# Replacements in a nanobody against a Baekduia winged helix-turn-helix domain-containing protein

The target was a winged helix-turn-helix domain-containing protein from Baekduia.

Target sequence: MKDLLNSHRRDTRMGEHEDVWSGPGSMLDPDFLSALGHPARLQALVLFEQRPASARELAALVDLSPSATLYHVRKLRDAGLIEQVDSRQRRAFVERVWRTSTTGWADVERMLTDVAARTP

Starting nanobody (numbered sequentially, not by an antibody scheme): QVQLVESGGGSVQAGGSLRLSCAASGVTDDFLVMGWFRQAPGKQREFVAAILIAIDRTYYADSVKGRFTITRDNAKNTMYLQMDSLKPEDTAVYYCNAMRIPGESSADQYWGQGTQVTVSS

Structure prediction before any mutation:
């Protein structure tokens, strides 16, 4: 929901030529940068790329509590780096199944190649 | 205070090899990525290679794929760029770069002073 809105590409009506790469703005989005700033979230991206999984399944694979793992999944979702691909009804709740988004690693690679190239 | 120090540059004939080193000192345990960029005279600085440290995932510019290899020695906080099958087009000043994201919204970048690589025909 919110991550779908946050993953929407920025549209500047005043500068359609600026929709072309004019700077590192989209890849330096605070939510995107924040999502990359924790090793557990990078590990989650690798795992969700290898196969879809729930937060509970991820927690079994990483050294984190279930609540900490859910927090990390939400951060990745809000940054557009993972997407829901399924859900499972459990007794008291719906269990969501996640995969790394098809553009996720491409966006990371673009950040790496463009941010440093713009400056000295 | 973070410092990055490159070494290993020099002159070599086309087809030769060099290995660049980048030693990092200071507070380095929260780096997201380390990498190499290069700048030839009169050109923009361009990306060469990078490594995402926590997951050991590597990226290369198309112009160097298959010839260059980035590695990292975690115990020494040192990154390497093995450059094989060098071409005159690889002649440039090579810069070590590191980035971290210390808060929610900004990235800190650090740059070395550069090391010259010259490849002659």

All structures and binding effects were computed rather than measured.

1. The starting nanobody, as the first working design, received E104G in CDR3, where Glu104 had grazed target Pro30 and Ser34. The variant was predicted to bind about as strongly and was not kept. Gly104 hydrogen-bonded to target Ser34 through its backbone, a gain perhaps offset by glycine's flexibility.

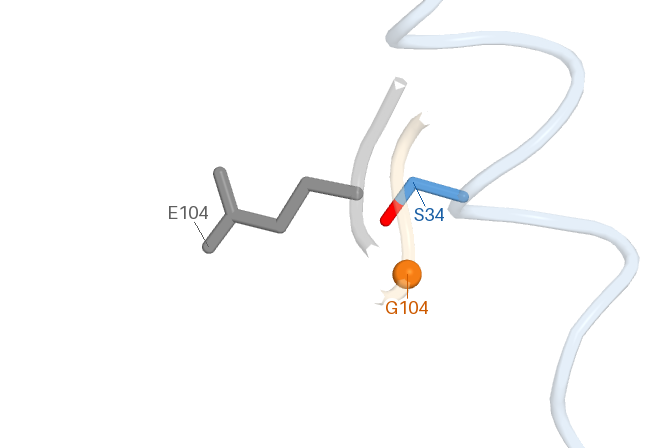
E104G beside target Ser34, with the old side chain gray, the new residue orange and the target blue. Each close-up shows one of several predicted models, with close polar atoms joined by dashes; only those that persist from model to model count as bonds in the text.

2. I55D replaced a CDR2 isoleucine nestled among target Leu42, Gln43, Val46 and Trp105. As a result, much of the predicted affinity was lost. No reliable pose emerged, plausibly because burying a carboxylate in this largely nonpolar patch is costly.

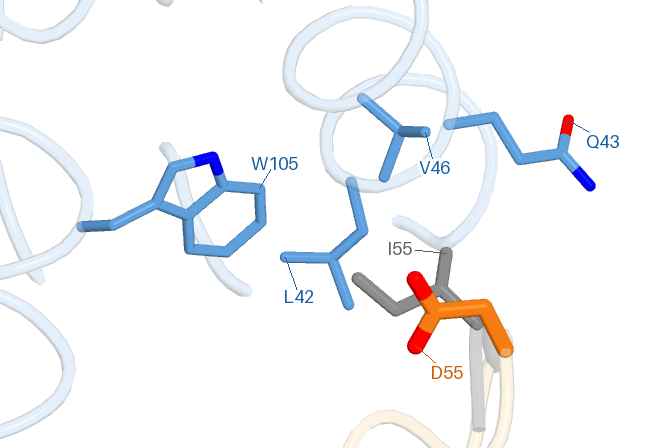
I55D, laid onto the earlier pose, with target Leu42, Gln43, Val46 and Trp105.

3. R57K was paired with S105G. In CDR2, Arg57 had formed a salt bridge with target Glu49 and rested on Trp105; in CDR3, Ser105 had brushed target Pro30 and Leu33. This form performed worse than the working design in the prediction. Gly105 kept its light contacts, whereas Lys57 retained target Trp105 without the salt bridge. Binder Ala50 gained target Leu112, but packing was lost at target Leu36, Pro39 and Gln43. Lysine's shorter reach may have been responsible, although neither replacement was isolated.

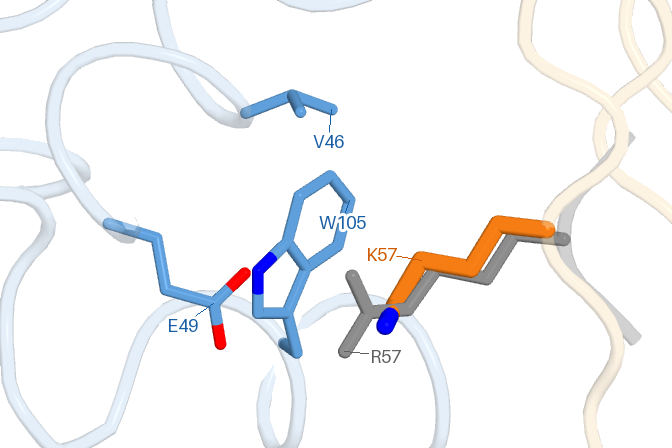
R57K with target Val46, Glu49 and Trp105.

4. S105G, at the same peripheral serine, was combined with Q109M in CDR3, where Gln109 had lain against target Val115. The pair improved predicted binding and became the working design. Gly105 skimmed target Pro30, Leu33 and Ser34, and Met109 stayed on Val115. Methionine may suit that nonpolar neighbour better than an amide does, but the credit could not be divided.

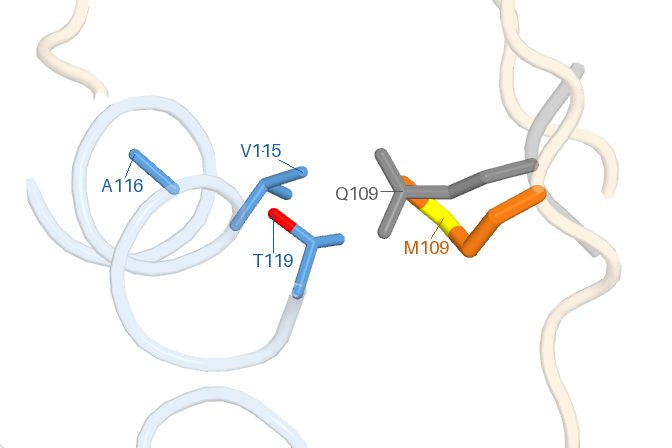
Q109M with target Val115, Ala116 and Thr119.

5. L32Y and S106P altered a CDR1 leucine resting on target Leu36 and a CDR3 serine grazing target Leu33. Relative to the working design, they greatly weakened the modelled association. Tyr32 met target Leu36 and Gly37, while Pro106 made no lasting contact. A poorly accommodated hydroxyl or a proline-constrained loop could have been responsible; the contacts did not settle this.

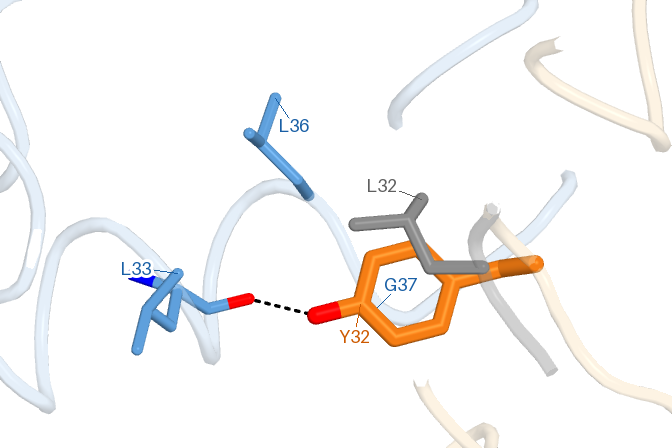
L32Y with target Leu33, Leu36 and Gly37, the old binder laid onto the new pose.

6. L32N changed the same leucine, alongside Y59D in CDR2, where Tyr59 had covered target Glu109 and Leu112. Predicted binding strength was far lower than for the working design. Asn32 only skimmed target Leu36 and Gly37, Asp59 held no steady contact, and binder Val33 and Phe47 lost their packing. Two small polar residues probably removed more nonpolar surface than a new salt bridge from binder Glu104 to target Arg41 could repay.

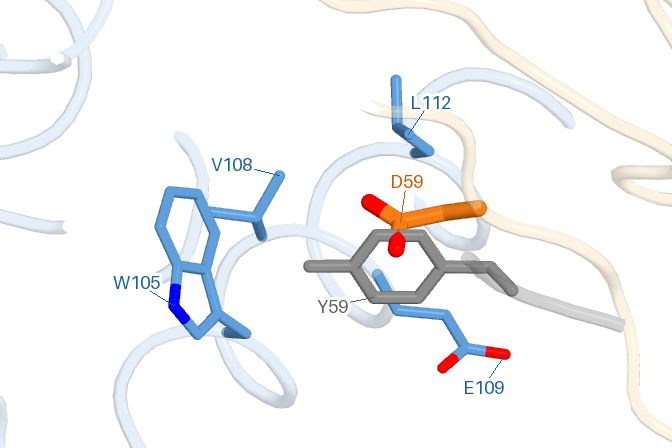
Y59D with target Trp105, Val108, Glu109 and Leu112.

7. S106T added a methyl group to the CDR3 serine bordering target Leu33. The variant was predicted to bind about as strongly as the working design and was not kept. Thr106 touched that leucine just as lightly, suggesting that the methyl found little to bury.

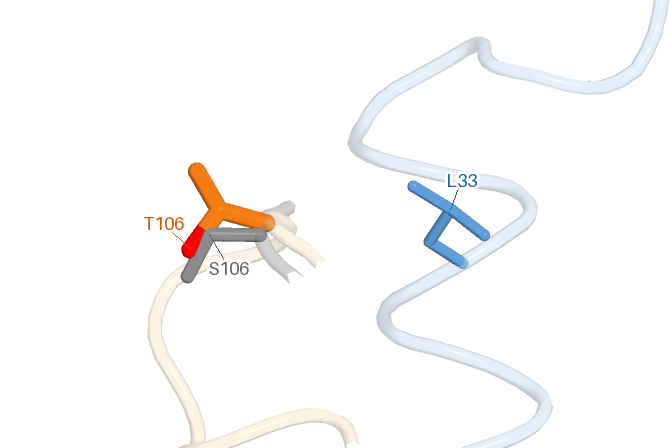
S106T with target Leu33.

8. L32V shortened the binder's side chain on target Leu36, and Y59G removed the ring over target Glu109 and Leu112. As a result, predicted affinity fell. Val32 still reached target Leu36, but Gly59 only brushed Trp105 and Glu109. The pose shifted, moving binder Ile55 from target Leu42 and Gln43 toward Leu45 and Glu49. The lost bulk may have helped to seat the nanobody.

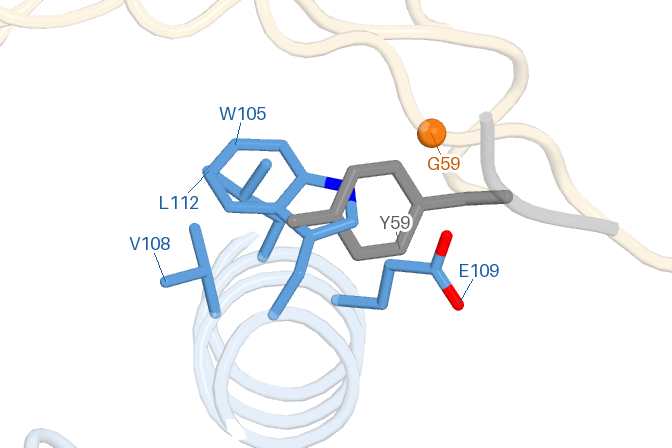
Y59G with target Trp105, Val108, Glu109 and Leu112.

9. A107S replaced a CDR3 alanine in faint contact with target Leu33. This form was predicted to perform worse than the working design. Ser107 kept the faint contact, while binder Trp111 lost target Thr119. A hydroxyl may be unwelcome beside leucine, but the local contacts offered no clear explanation.

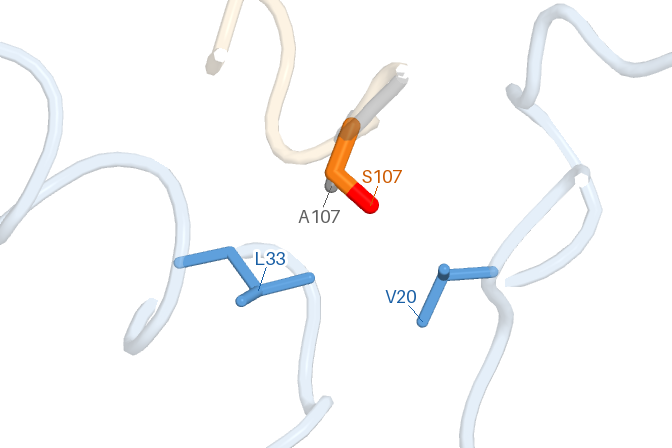
A107S with target Val20 and Leu33, the old binder laid onto the new pose.

10. I55F enlarged the CDR2 residue among target Leu42, Gln43, Val46 and Trp105, while I101V trimmed a CDR3 residue lying on target Leu33, Leu36 and Gly37. Together they sharply worsened predicted binding. The nanobody could not be placed with confidence. Crowding by the ring, reduced packing by valine, or both may have spoiled the fit.

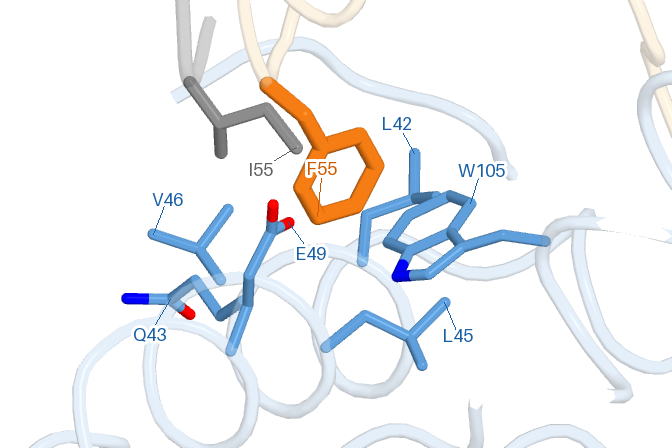
I55F with target Leu42, Gln43, Leu45, Val46, Glu49 and Trp105.

11. R57D reversed the charge of the binder arginine engaging target Glu49 and Trp105. Relative to the working design, it greatly weakened the computed association. No dependable pose was found; aspartate would presumably repel the glutamate and cover little of the tryptophan.

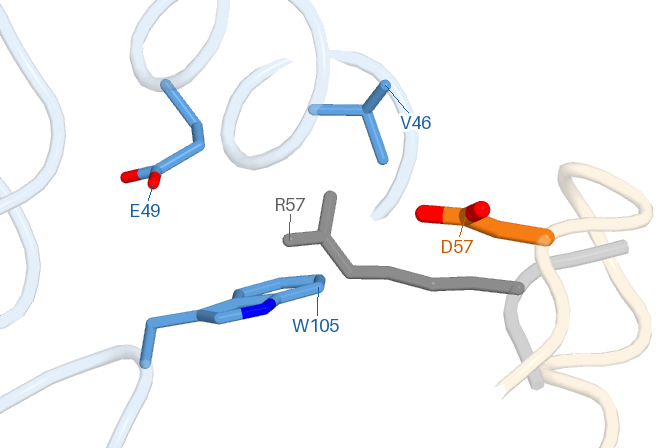
R57D with target Val46, Glu49 and Trp105.

12. Y59H put a smaller, more polar ring where the binder's tyrosine had met target Glu109 and Leu112. Modelled binding strength was lower than for the working design. His59 retained only Leu112, although binder Leu52 gained target Trp105. The larger ring probably spanned this helical surface better.

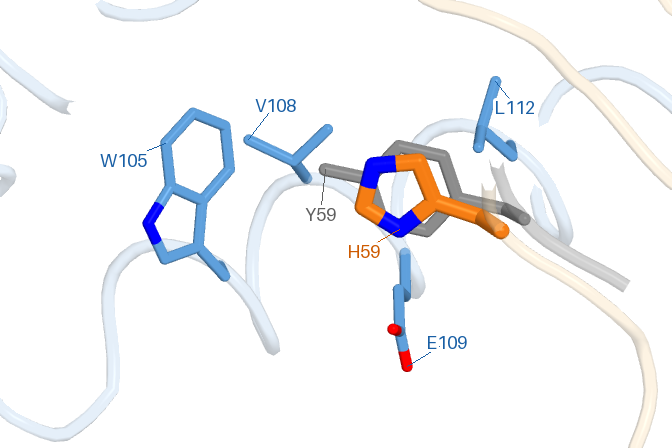
Y59H with target Trp105, Val108, Glu109 and Leu112.

13. R57N substituted a neutral amide for the binder arginine on target Glu49 and Trp105. The variant was predicted to bind far less strongly than the working design. Its pose was uncertain, suggesting that losing length and positive charge was damaging even without added repulsion.

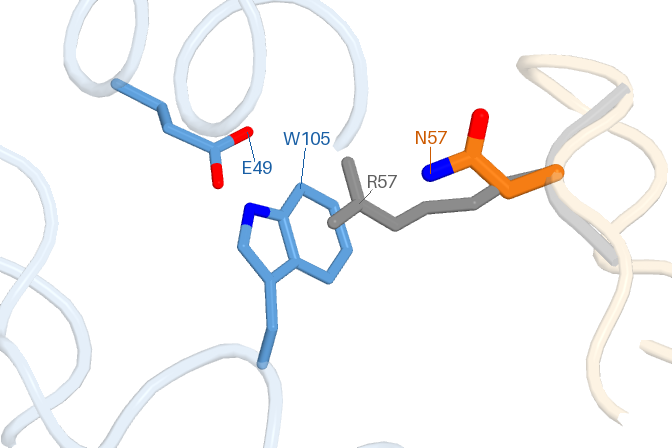
R57N, laid onto the earlier pose, with target Glu49 and Trp105.

14. I101R introduced a charge where the CDR3 isoleucine had covered target Leu33, Leu36 and Gly37. The result was a large loss of predicted affinity. Arg101 lay on target Gly37 and Pro39, away from both leucines. Binder Pro102 gained target Leu33 and Gly37, but apparently could not stand in for the isoleucine's hydrophobic packing.

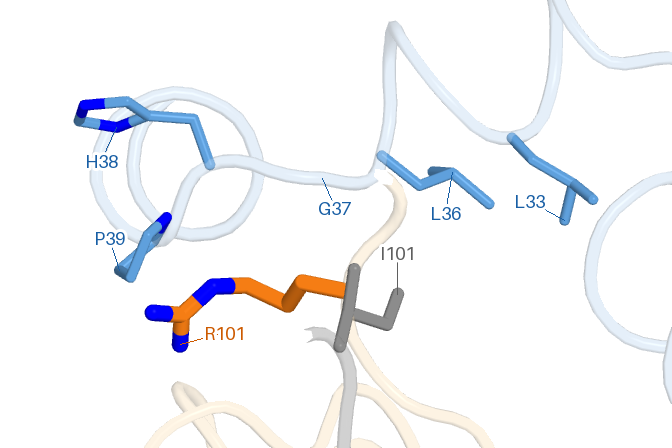
I101R with target Leu33, Leu36, Gly37, His38 and Pro39.

15. L32F placed an aromatic ring where the CDR1 leucine had touched target Leu36. The replacement improved predicted binding and was carried into the working design. In a shifted pose, Phe32 reached target Leu36, Leu42 and Met111, probably filling the nonpolar space between them more completely. Tyrosine's hydroxyl may have prevented a similar fit in design 5, although S106P confounded that comparison.

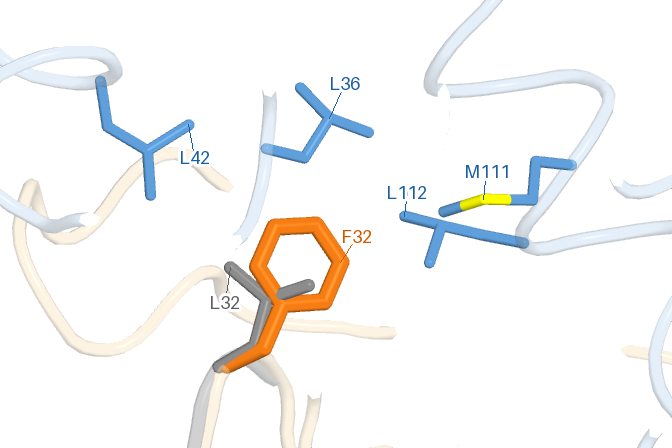
L32F with target Leu36, Leu42, Met111 and Leu112, the old binder laid onto the new pose.

16. A107S and D108E were combined in CDR3, where Ala107 now rested on target Leu33 and Asp108 grazed target Trp21. This form performed on a par with the working design in the prediction and was not kept. The pose shifted: Ser107 stayed on target Leu33, Glu108 had no stable partner, and binder Phe37 lost target Val115. Why serine was tolerated here, unlike in design 9, was unclear, since binder positions 32 and 108 both differed.

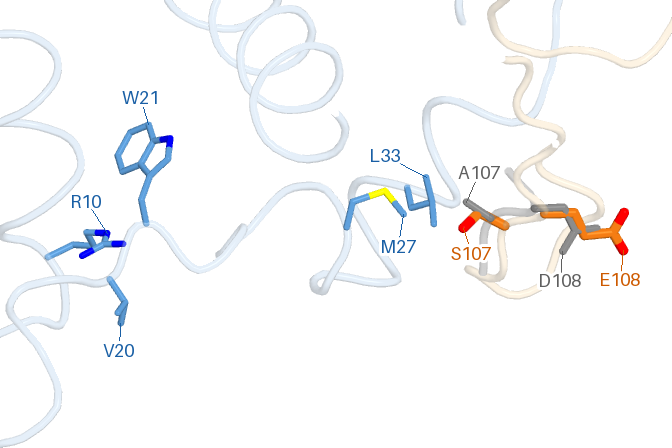
A107S and D108E with target Arg10, Val20, Trp21, Met27 and Leu33.

17. M109Y exchanged the CDR3 methionine on target Val115 for tyrosine. The replacement worsened predicted binding. Tyr109 contacted target Val115 and Arg118, and binder Leu52 and Met99 gained target Leu112 and Met111, respectively. These additions did not explain the decline; a rigid ring may have fitted less comfortably than flexible methionine.

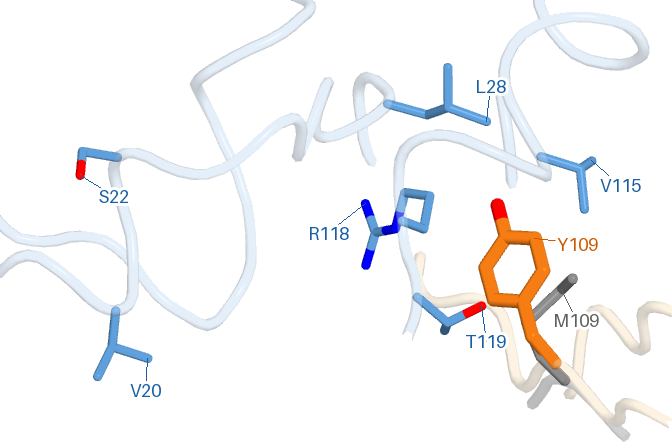
M109Y with target Val20, Ser22, Leu28, Val115, Arg118 and Thr119.

18. V33G removed a CDR1 side chain lying against target Leu112, and Y110Q changed a CDR3 tyrosine with no persistent target contact. Relative to the working design, the pair weakened the predicted association. The pose shifted, and neither new residue engaged the target steadily. Lost valine packing was a plausible cause, although Tyr110 might have supported its own loop.

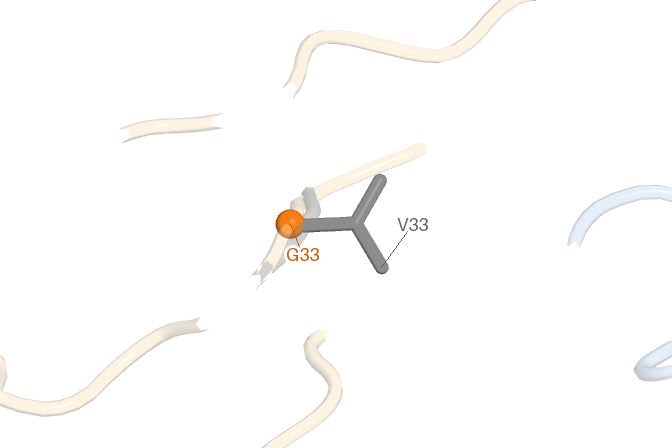
V33G, the old binder laid onto the new pose, with no target residue near enough to draw.

The best design overall carried L32F, S105G and Q109M. It was predicted to bind far better than the starting nanobody, with a confidently modelled interface.

Final sequence: QVQLVESGGGSVQAGGSLRLSCAASGVTDDFFVMGWFRQAPGKQREFVAAILIAIDRTYYADSVKGRFTITRDNAKNTMYLQMDSLKPEDTAVYYCNAMRIPGEGSADMYWGQGTQVTVSS

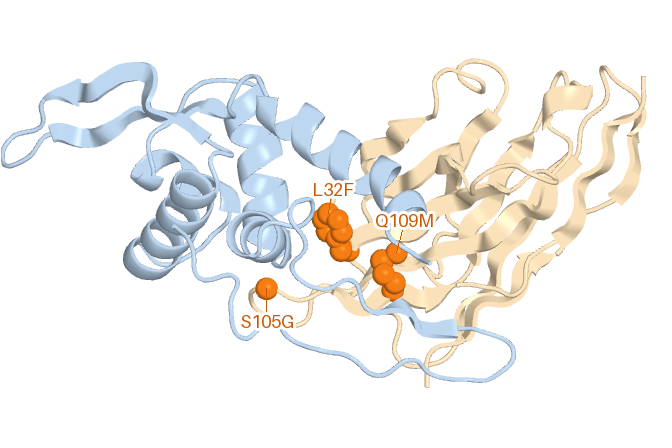
The final complex, with the target pale blue, the binder pale orange and side chains differing from the start as orange spheres.

The predictions favored closely fitted nonpolar side chains on the target's helices: binder Phe32 against target Leu36, Leu42 and Met111; Ile55 against target Leu42, Gln43, Val46 and Trp105; and Ile101 against target Leu33, Leu36 and Gly37. They also favored arginine at binder position 57, pairing with target Glu49 while covering Trp105, and tyrosine at 59, spanning target Glu109 and Leu112. Methionine was preferred to tyrosine at binder position 109, beside target Val115, while support for binder Val33 and Gly105 came only from paired replacements. Framework Phe37, Phe47 and Trp111 added nonpolar contacts but were never varied. The predictions argued against aspartate at binder position 55, arginine at 101, smaller residues at 59, and any tested substitute for Arg57.